# An antibody Fv against a bacterial tautomerase-like protein

## The starting design

The starting design is an antibody Fv that reaches its target, a bacterial protein with a 4-oxalocrotonate tautomerase-like domain, mainly through CDR-H3, CDR-L1 and CDR-L3. All structures here are computed, and every verdict reflects a predicted interface score rather than a measured affinity.

Target: MPHVIVKAWPGQTEDQKNRLAEAIARNVMEIFETRDASVSVAIEEVAPERWKEEVYVPDIAQADPGTVYKAPGYEM

Starting design: VH: QVQLVQSGAEVKKPGSSVKVSCKASGGTFKDYVISWVRQAPGQGLEWMGGIIPIFGTANYAQKFQGRVTITADESTSTAYMELSSLRSEDTAVYYCARGHVDKAPDEKAVWGKGTTVTVSS VL: QSVLTQPPSVSAAPGQKVTISCSGSSSNIGRNYVSWYQQLPGTAPKLLIYDNSKRPSGIPDRFSGSKSGTSATLGITGLQTGDEADYYCGTDDSSSGAKAVFGGGTKLTVL

Modelled complex:
């Protein structure tokens, strides 16, 4: 049962979030060969001043080995 | 190889109830979708409802809401469909089918052979 | 009333080709995988196509399936008299993980 969490800076419209959620759900369904109903997508906005502490450190810099399949081009 | 073994044919009077069983032979139900589909003589396939035993939840087609109850016994790998307040138009063959909860349907989707229920006075 | 729309019947001569359409909506065919079932007289439905276009082991390649938008198509080439059957499309409805919807069925006659 895939669940996807997108964390991003604020500034996206509701239409952009809806279109992204649909596109992600479609890709997960097709690549993982799951039912549409099995996939959920959440989009969480995190302010730039909280990004390092809430996202970069826990989810990227200190992620378990082998869990980051695509790394960012920046460092904090 | 999983087979779905359904209970035998039934003849019922209007106003009564019928309970059809569907047992998985050589497999399990708990992490699958178990659906019930009926077919009246000369008619198409009609989805009645389904259950996901590991979630403990059943869903019903609106047409049957209030008359159908679908349950599962994980210890015996058996699903049940009970239809109450029977009418002559409930005369049909009742099929159970097993599919994946999470994965897309594949070639291992399995149907039972059907249970004939005849409602007559 | 079936949720998915199929022609009630189609016919063609032995050796010919036929297609059977299945029309649905964005909540069913548009978002979900389509299956096709063959039902020979007096028997339970048999899976013919799954995952829009894939054939189970033992189904010959003269049976084909496709999906575009909210519609699906079953193709049968090299028709044989043994292909006379009812054909149903089916798919999930995205409003429920336990919900299946079917077409009304298409009777294929081989003349």
């Amino acid at each position: 049962m895939p669940h996807v969490i997108v964390k991003a800076w604020p500034g996206q419209t509701e239409d952009q979030k809806n279109r992204l959620a649909e596109a992600i759900a479609r890709n997960v369904m097709e690549i993982f060969e799951t039912r549409d109903a099995s996939v959920s997508v959440a989009i969480e906005e995190v302010a730039p001043e909280r990004w390092k502490e809430e996202v970069y450190v826990p989810d990227i810099a200190q992620a378990d080995p082998g869990t980051v399949y695509k790394a960012p081009g920046y460092e904090m | 190889q999983v087979q779905l073994v359904q209970s035998g044919a039934e003849v019922k009077k209007p106003g009564s109830s019928v309970k059809v069983s569907c047992k998985a032979s050589g497999g399990t139900f708990k992490d699958y979708v178990i659906s019930w589909v009926r077919q009246a003589p000369g008619q198409g396939l009609e989805w009645m409802g389904g259950i996901i035993p590991i979630f403990g939840t059943a869903n019903y087609a609106q047409k049957f809401q209030g008359r159908v109850t679908i349950t599962a016994d994980e210890s015996t790998s058996t699903a049940y469909m009970e239809l109450s307040s029977l009418r002559s138009e409930d005369t049909a063959v009742y099929y159970c089918a097993r599919g994946h909860v999470d994965k897309a349907p594949d070639e291992k989707a399995v149907w039972g052979k059907g249970t004939t229920v005849t409602v007559s006075s | 009333q079936s949720v998915l729309t199929q022609p009630p019947s189609v016919s063609a001569a032995p050796g010919q080709k036929v297609t059977i359409s299945c029309s649905g909506s964005s909540s069913n065919i548009g978002r979900n995988y389509v299956s096709w079932y063959q039902q020979l007289p007096g028997t339970a439905p048999k899976l013919l196509i799954y995952d829009n276009s894939k054939r189970p082991s033992g189904i010959p390649d003269r049976f084909s399936g496709s999906k575009s938008g909210t519609s699906a198509t079953l193709g049968i080439t090299g028709l044989q008299t043994g292909d006379e059957a009812d054909y149903y499309c089916g798919t999930d409805d995205s409003s429920s993980g336990a919900k299946a919807v079917f077409g009304g069925g298409t009777k294929l006659t081989v003349l």

Numbering runs sequentially along the heavy chain (HC), light chain (LC) and target, without an antibody numbering scheme.

The site comprises target Met1, a loop from Glu33 to Arg35, and neighbouring helical residues. The CDR-H3 backbone hydrogen-bonds to target Glu33, Arg35 and Ser38, while HC Phe55 rests against Met1. LC Asp92 forms a salt bridge with target Arg35, LC Arg31 pairs with target Glu22 and Asp36, and LC Tyr33 lies on target Met29. Each candidate is built on, and compared with, the best design so far, called the baseline.

## The loops around target Arg35

The first candidate, LC G30D in CDR-L1 with LC D92N in CDR-L3, is inferior by the score. No reliable pose emerges. LC Gly30 has no stable contact, whereas replacing LC Asp92 with a neutral amide removes the charge that pairs with target Arg35. That loss is a plausible cause, though the mutations are not separated.

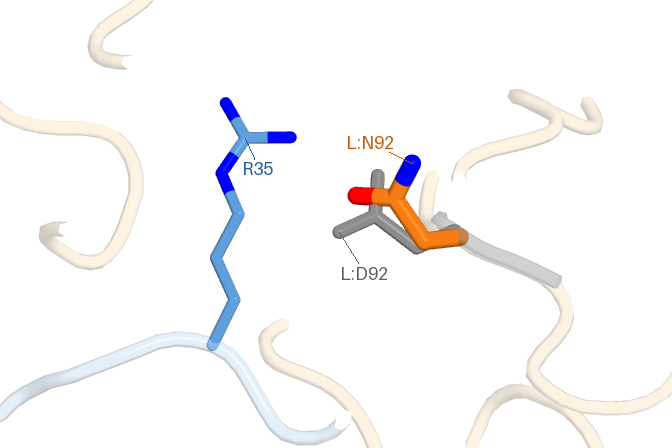
LC D92N beside target Arg35, with the old side chain gray, the new one orange and target residues blue. Here and below, any dashes link polar atoms that lie close in one sampled model; the text follows the consensus of the predictions, so the two can differ.

Combining HC D102Y and A104D in CDR-H3 also gives an inferior score. In the baseline, HC Asp102 touches target Met1 and hydrogen-bonds to Arg35 and Ser38, while HC Ala104 bonds backbone to backbone with target Glu33. The candidate cannot be placed confidently, so any clash or repulsion remains conjecture.

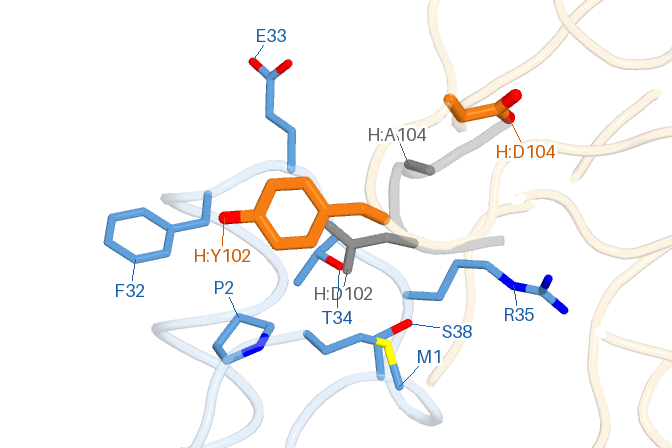
HC D102Y and A104D with target Met1, Glu33, Arg35 and Ser38.

HC D102S with LC R31N, in CDR-L1, is likewise inferior. Serine shortens the side chain that bonds to target Ser38, and asparagine cannot reproduce the salt bridges to target Glu22 and Asp36. Either loss could matter, and the pose is again uncertain.

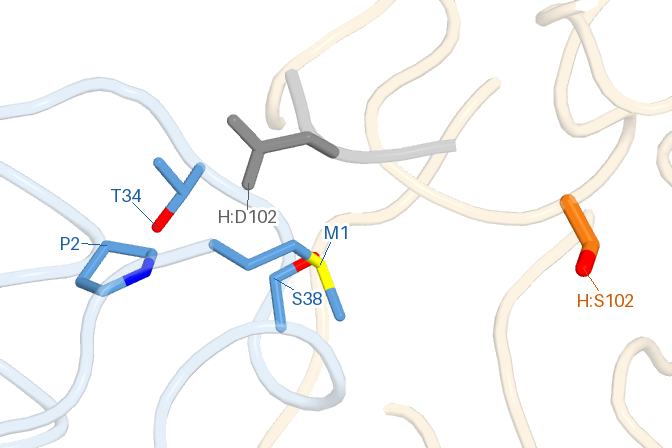
HC D102S, laid onto the earlier design's pose, near target Met1, Thr34 and Ser38.

By the score, LC D92A alone is inferior to the baseline. Alanine has no charge to offer target Arg35, and no dependable pose is found. This single mutation suggests that the salt bridge helps anchor the Fv.

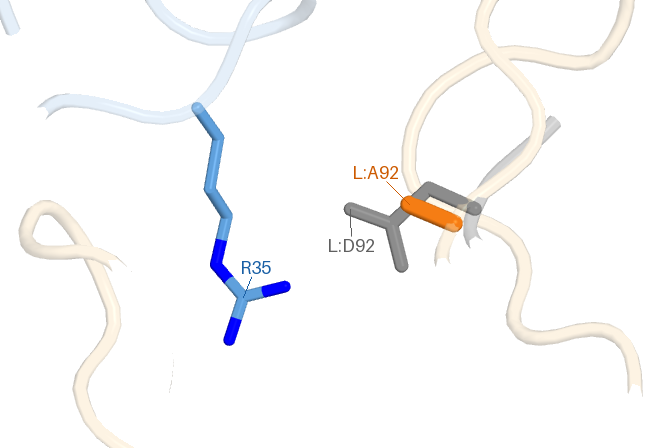
LC D92A beside target Arg35.

The next candidate, LC G97L in CDR-L3, scores as superior. Glycine makes no consistent contact, but leucine packs against target Met1, Arg35, Ala37 and Ser38. A nonpolar side chain apparently fills unused space, outweighing a lost backbone hydrogen bond from HC Val101 to target Ser38. LC Leu97 joins the baseline.

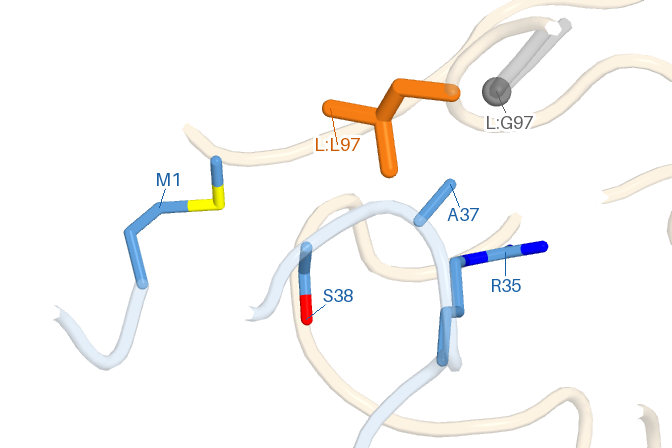
LC G97L among target Met1, Arg35, Ala37 and Ser38.

Together, LC D92E and S94G in CDR-L3 are far inferior. The longer glutamate retains the salt bridge to target Arg35, but glycine gives up the serine's hydrogen bond to target Asp36. LC Tyr33 gains a bond to the target Thr34 backbone, while HC Val101 loses its bond to Arg35. Keeping the charge is evidently insufficient, although either mutation could be responsible.

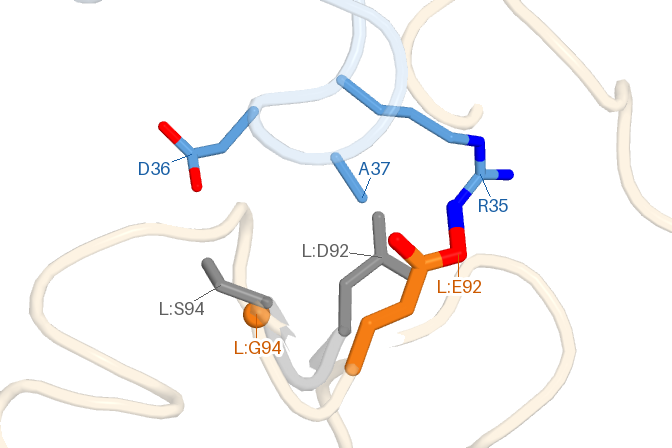
LC D92E and S94G with target Arg35, Asp36 and Ala37.

HC D102L paired with LC S96N, in CDR-L3, also proves far inferior, and its pose is unresolved. LC Ser96 only grazes target Ala37, whereas HC Asp102 in this baseline hydrogen-bonds to target Ser38 and the Met1 backbone. Leucine's side chain cannot make such bonds, making it the likelier, but unproven, cause.

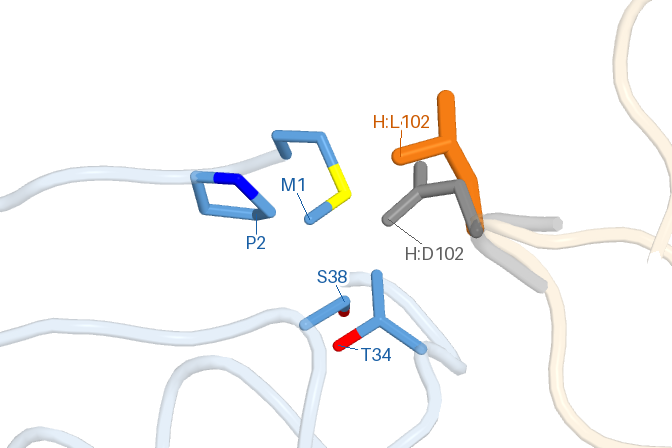
HC D102L near target Met1, Pro2, Thr34 and Ser38.

For LC S96W, the score is inferior. Despite its size, tryptophan merely brushes target Ala37, as serine does, and HC Pro105 loses its packing on target Arg35. Added bulk here appears to buy no useful contact.

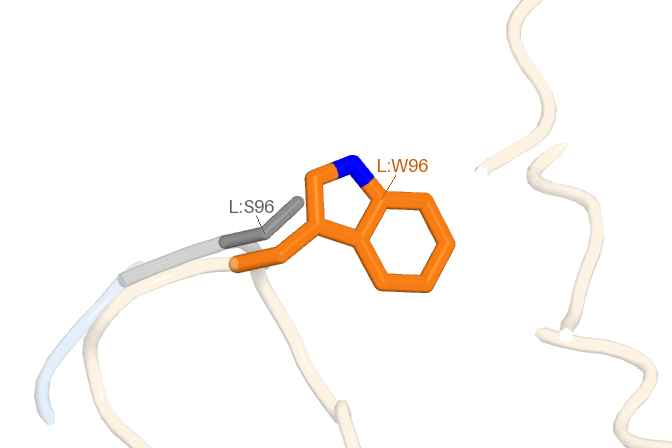
LC S96W, with no target residue close enough to be drawn.

## The target loop and its flanking helices

HC K103D, in CDR-H3, is far inferior by the score. Lysine donates a hydrogen bond to the backbone of target Phe32, which aspartate cannot do, and the reversed charge may be unwelcome near target Glu33. New backbone bonds form to target Thr34 and Ser38, but HC Asp102 loses its backbone pairing with Arg35 and LC Leu97 leaves Ser38, suggesting a shifted fit.

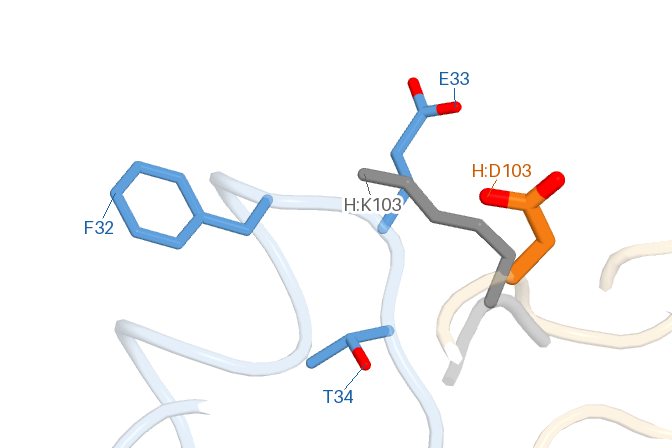
HC K103D near target Phe32, Glu33 and Thr34.

HC V101S in CDR-H3 with LC Y33R in CDR-L1 scores about level with the baseline and is not retained. HC position 101 loses its backbone bond to target Arg35. Arginine exchanges the tyrosine's packing on target Met29 for hydrogen bonds to the Met29 and Thr34 backbones. The gains and losses may cancel.

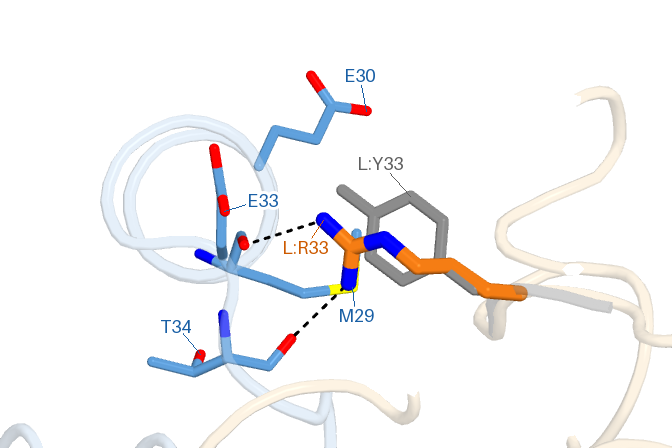
LC Y33R with target Met29, Glu30, Glu33 and Thr34.

The candidate carrying HC D102S and LC L97N is inferior. Serine preserves the contacts with target Met1 and Arg35 but loses the bond to Ser38. Asparagine bonds to the Ser38 backbone, yet packs only on Arg35 and Ala37. HC Val101 and Lys103 also lose their bonds to target Arg35, so the damage seems distributed and cannot be assigned to one mutation.

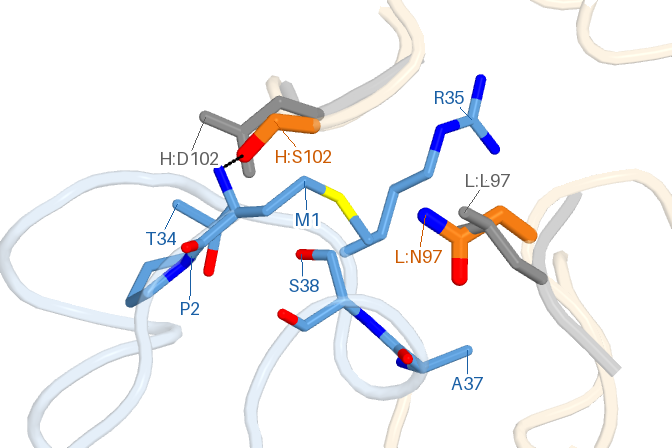
HC D102S and LC L97N with target Met1, Arg35, Ala37 and Ser38.

LC D92F yields an inferior score. The ring packs on target Arg35 in place of the salt bridge, and LC Leu97 gains a backbone bond there. However, HC Pro105 leaves target Arg35 and HC Asp102 loses its bond to Met1. Packing seems a poor substitute for the aspartate's charge pairing.

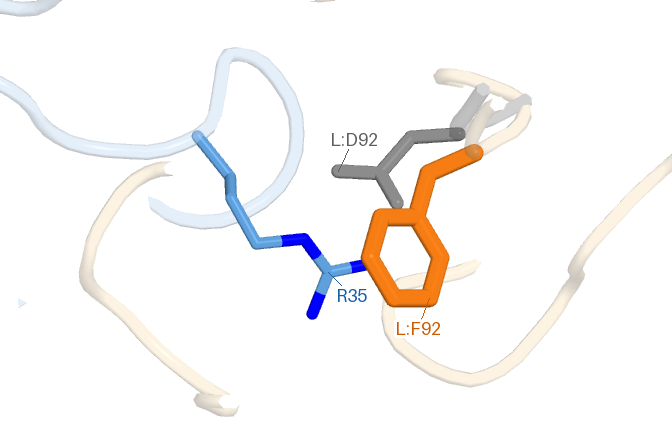
LC D92F beside target Arg35.

Tried alone, HC A104D is inferior by the score. Aspartate gains packing and a salt bridge with target Arg35, and HC Asp102 gains a backbone bond to Thr34. The alanine's backbone bond to target Glu33 disappears, as does packing by HC Pro105. With LC Asp92 already pairing with that arginine, a second acid may add too little to offset the rearrangement.

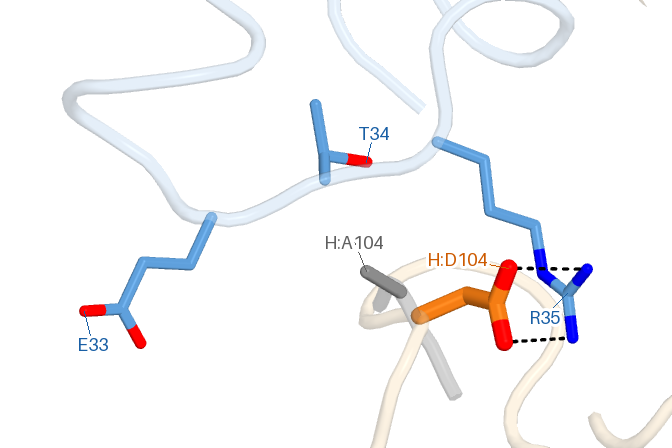
HC A104D near target Glu33, Thr34 and Arg35.

HC A104P combined with LC Y33W is superior. Proline, which lacks a backbone NH, trades the bond to target Glu33 for packing on Thr34. Tryptophan extends the tyrosine's packing from target Met29 to Glu30 and Glu33, and bonds to the Thr34 backbone. LC Ala98 now touches target Arg35, while HC Pro105 leaves it and HC Lys103 releases target Phe32. Broader packing and a stiffer loop may both contribute, and both mutations enter the baseline.

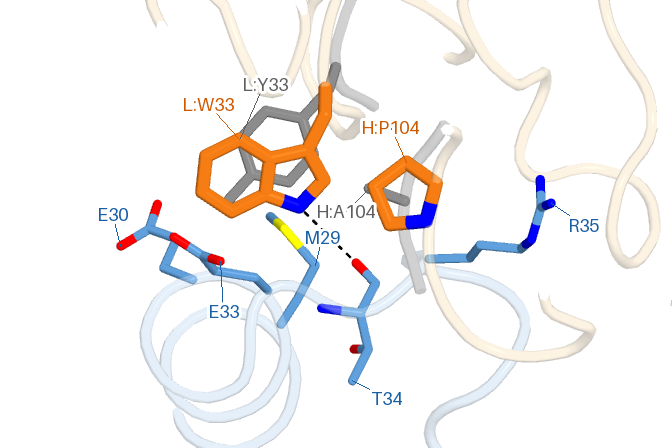
LC Y33W and HC A104P with target Met29, Glu30, Glu33, Thr34 and Arg35.

The score for HC K103Q with the reversion LC W33Y is inferior. Glutamine keeps the lysine's backbone bond to target Arg35, and HC Pro104 replaces LC Ala98 in packing there. Tyrosine, however, reaches only target Met29, through packing and a hydrogen bond. This narrower footprint argues for tryptophan, though losing the lysine's charge may also count.

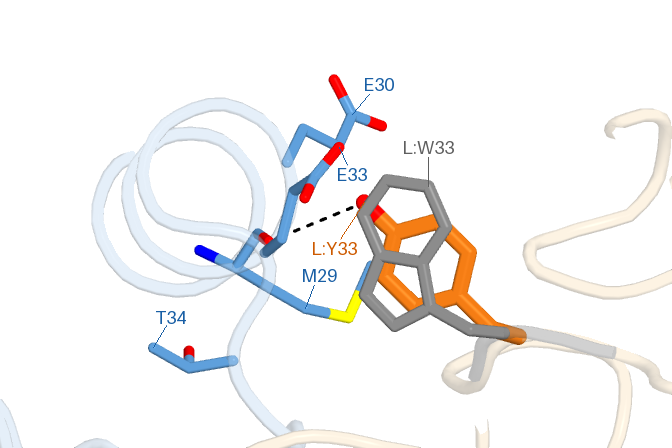
LC W33Y with target Met29, Glu30, Glu33 and Thr34.

## The surroundings of target Glu33

HC A109L in CDR-H3 with LC D51S in CDR-L2 is superior by the score. Neither residue at HC position 109 makes lasting contact with the target. LC Asp51 sits near the like charge of target Glu33, and serine replaces that proximity with a hydrogen bond. Relief of repulsion is the likeliest explanation, although an indirect effect of leucine is possible. Both mutations are carried forward.

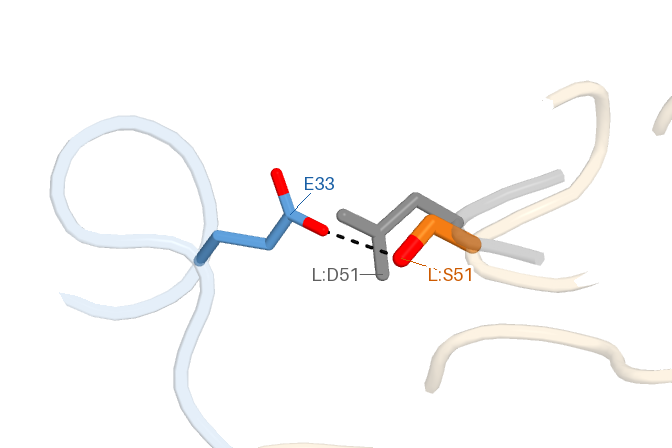
LC D51S beside target Glu33.

HC P104L is far inferior. Leucine keeps the packing on target Thr34, adds packing on Glu33 and restores the backbone bond to it, while HC Lys103 regains target Phe32. HC Asp102 shifts its packing from target Met1 to Thr34 and bonds to Ser38 by side chain instead of backbone, and LC Asn32 loses a bond to target Asp36. These exchanges do not readily explain so large a drop; proline may matter mainly for loop shape.

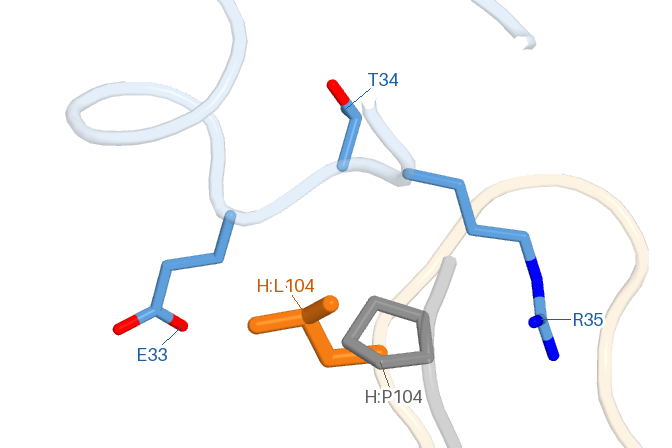
HC P104L near target Glu33, Thr34 and Arg35.

## What the target wants from a binder

The best design carries HC A104P and A109L with LC Y33W, D51S and G97L. It is far superior to the start by the score, and its interface is predicted with confidence.

Final design: VH: QVQLVQSGAEVKKPGSSVKVSCKASGGTFKDYVISWVRQAPGQGLEWMGGIIPIFGTANYAQKFQGRVTITADESTSTAYMELSSLRSEDTAVYYCARGHVDKPPDEKLVWGKGTTVTVSS VL: QSVLTQPPSVSAAPGQKVTISCSGSSSNIGRNWVSWYQQLPGTAPKLLIYSNSKRPSGIPDRFSGSKSGTSATLGITGLQTGDEADYYCGTDDSSSLAKAVFGGGTKLTVL

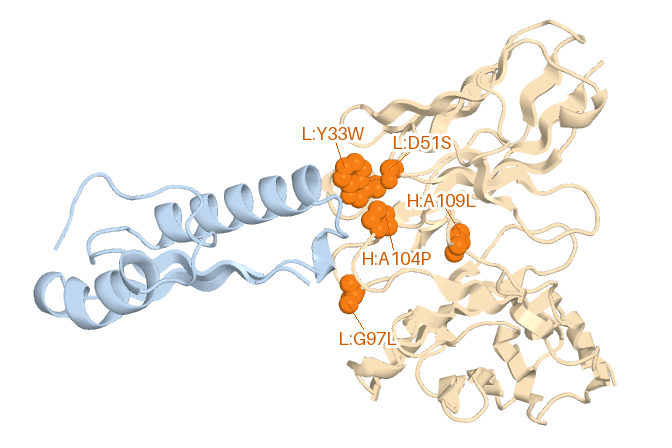
The final complex, with the target pale blue, the binder pale orange and side chains that differ from the start as orange spheres.

The predictions favor a binder that surrounds target Arg35, with backbone hydrogen bonds from HC residues 100 to 103, a salt bridge from LC Asp92 and nonpolar packing from LC Leu97. They also favor proline at HC 104 against target Thr34, a broad aromatic ring at LC 33 across target Met29, Glu30 and Glu33, and a small neutral hydrogen-bonding residue at LC 51, beside the salt bridge from LC Lys54 to target Glu33. Support for the ring and the serine comes from paired mutations, as does the case for keeping HC Asp102 near target Met1 and Ser38, and LC Arg31 and Ser94 near target Asp36.

The predictions disfavor replacing LC Asp92, placing an acid at HC 103 or 104, exchanging HC Pro104 for leucine, and putting tryptophan at LC 96. A new contact appears worthwhile only when the surrounding fit survives it.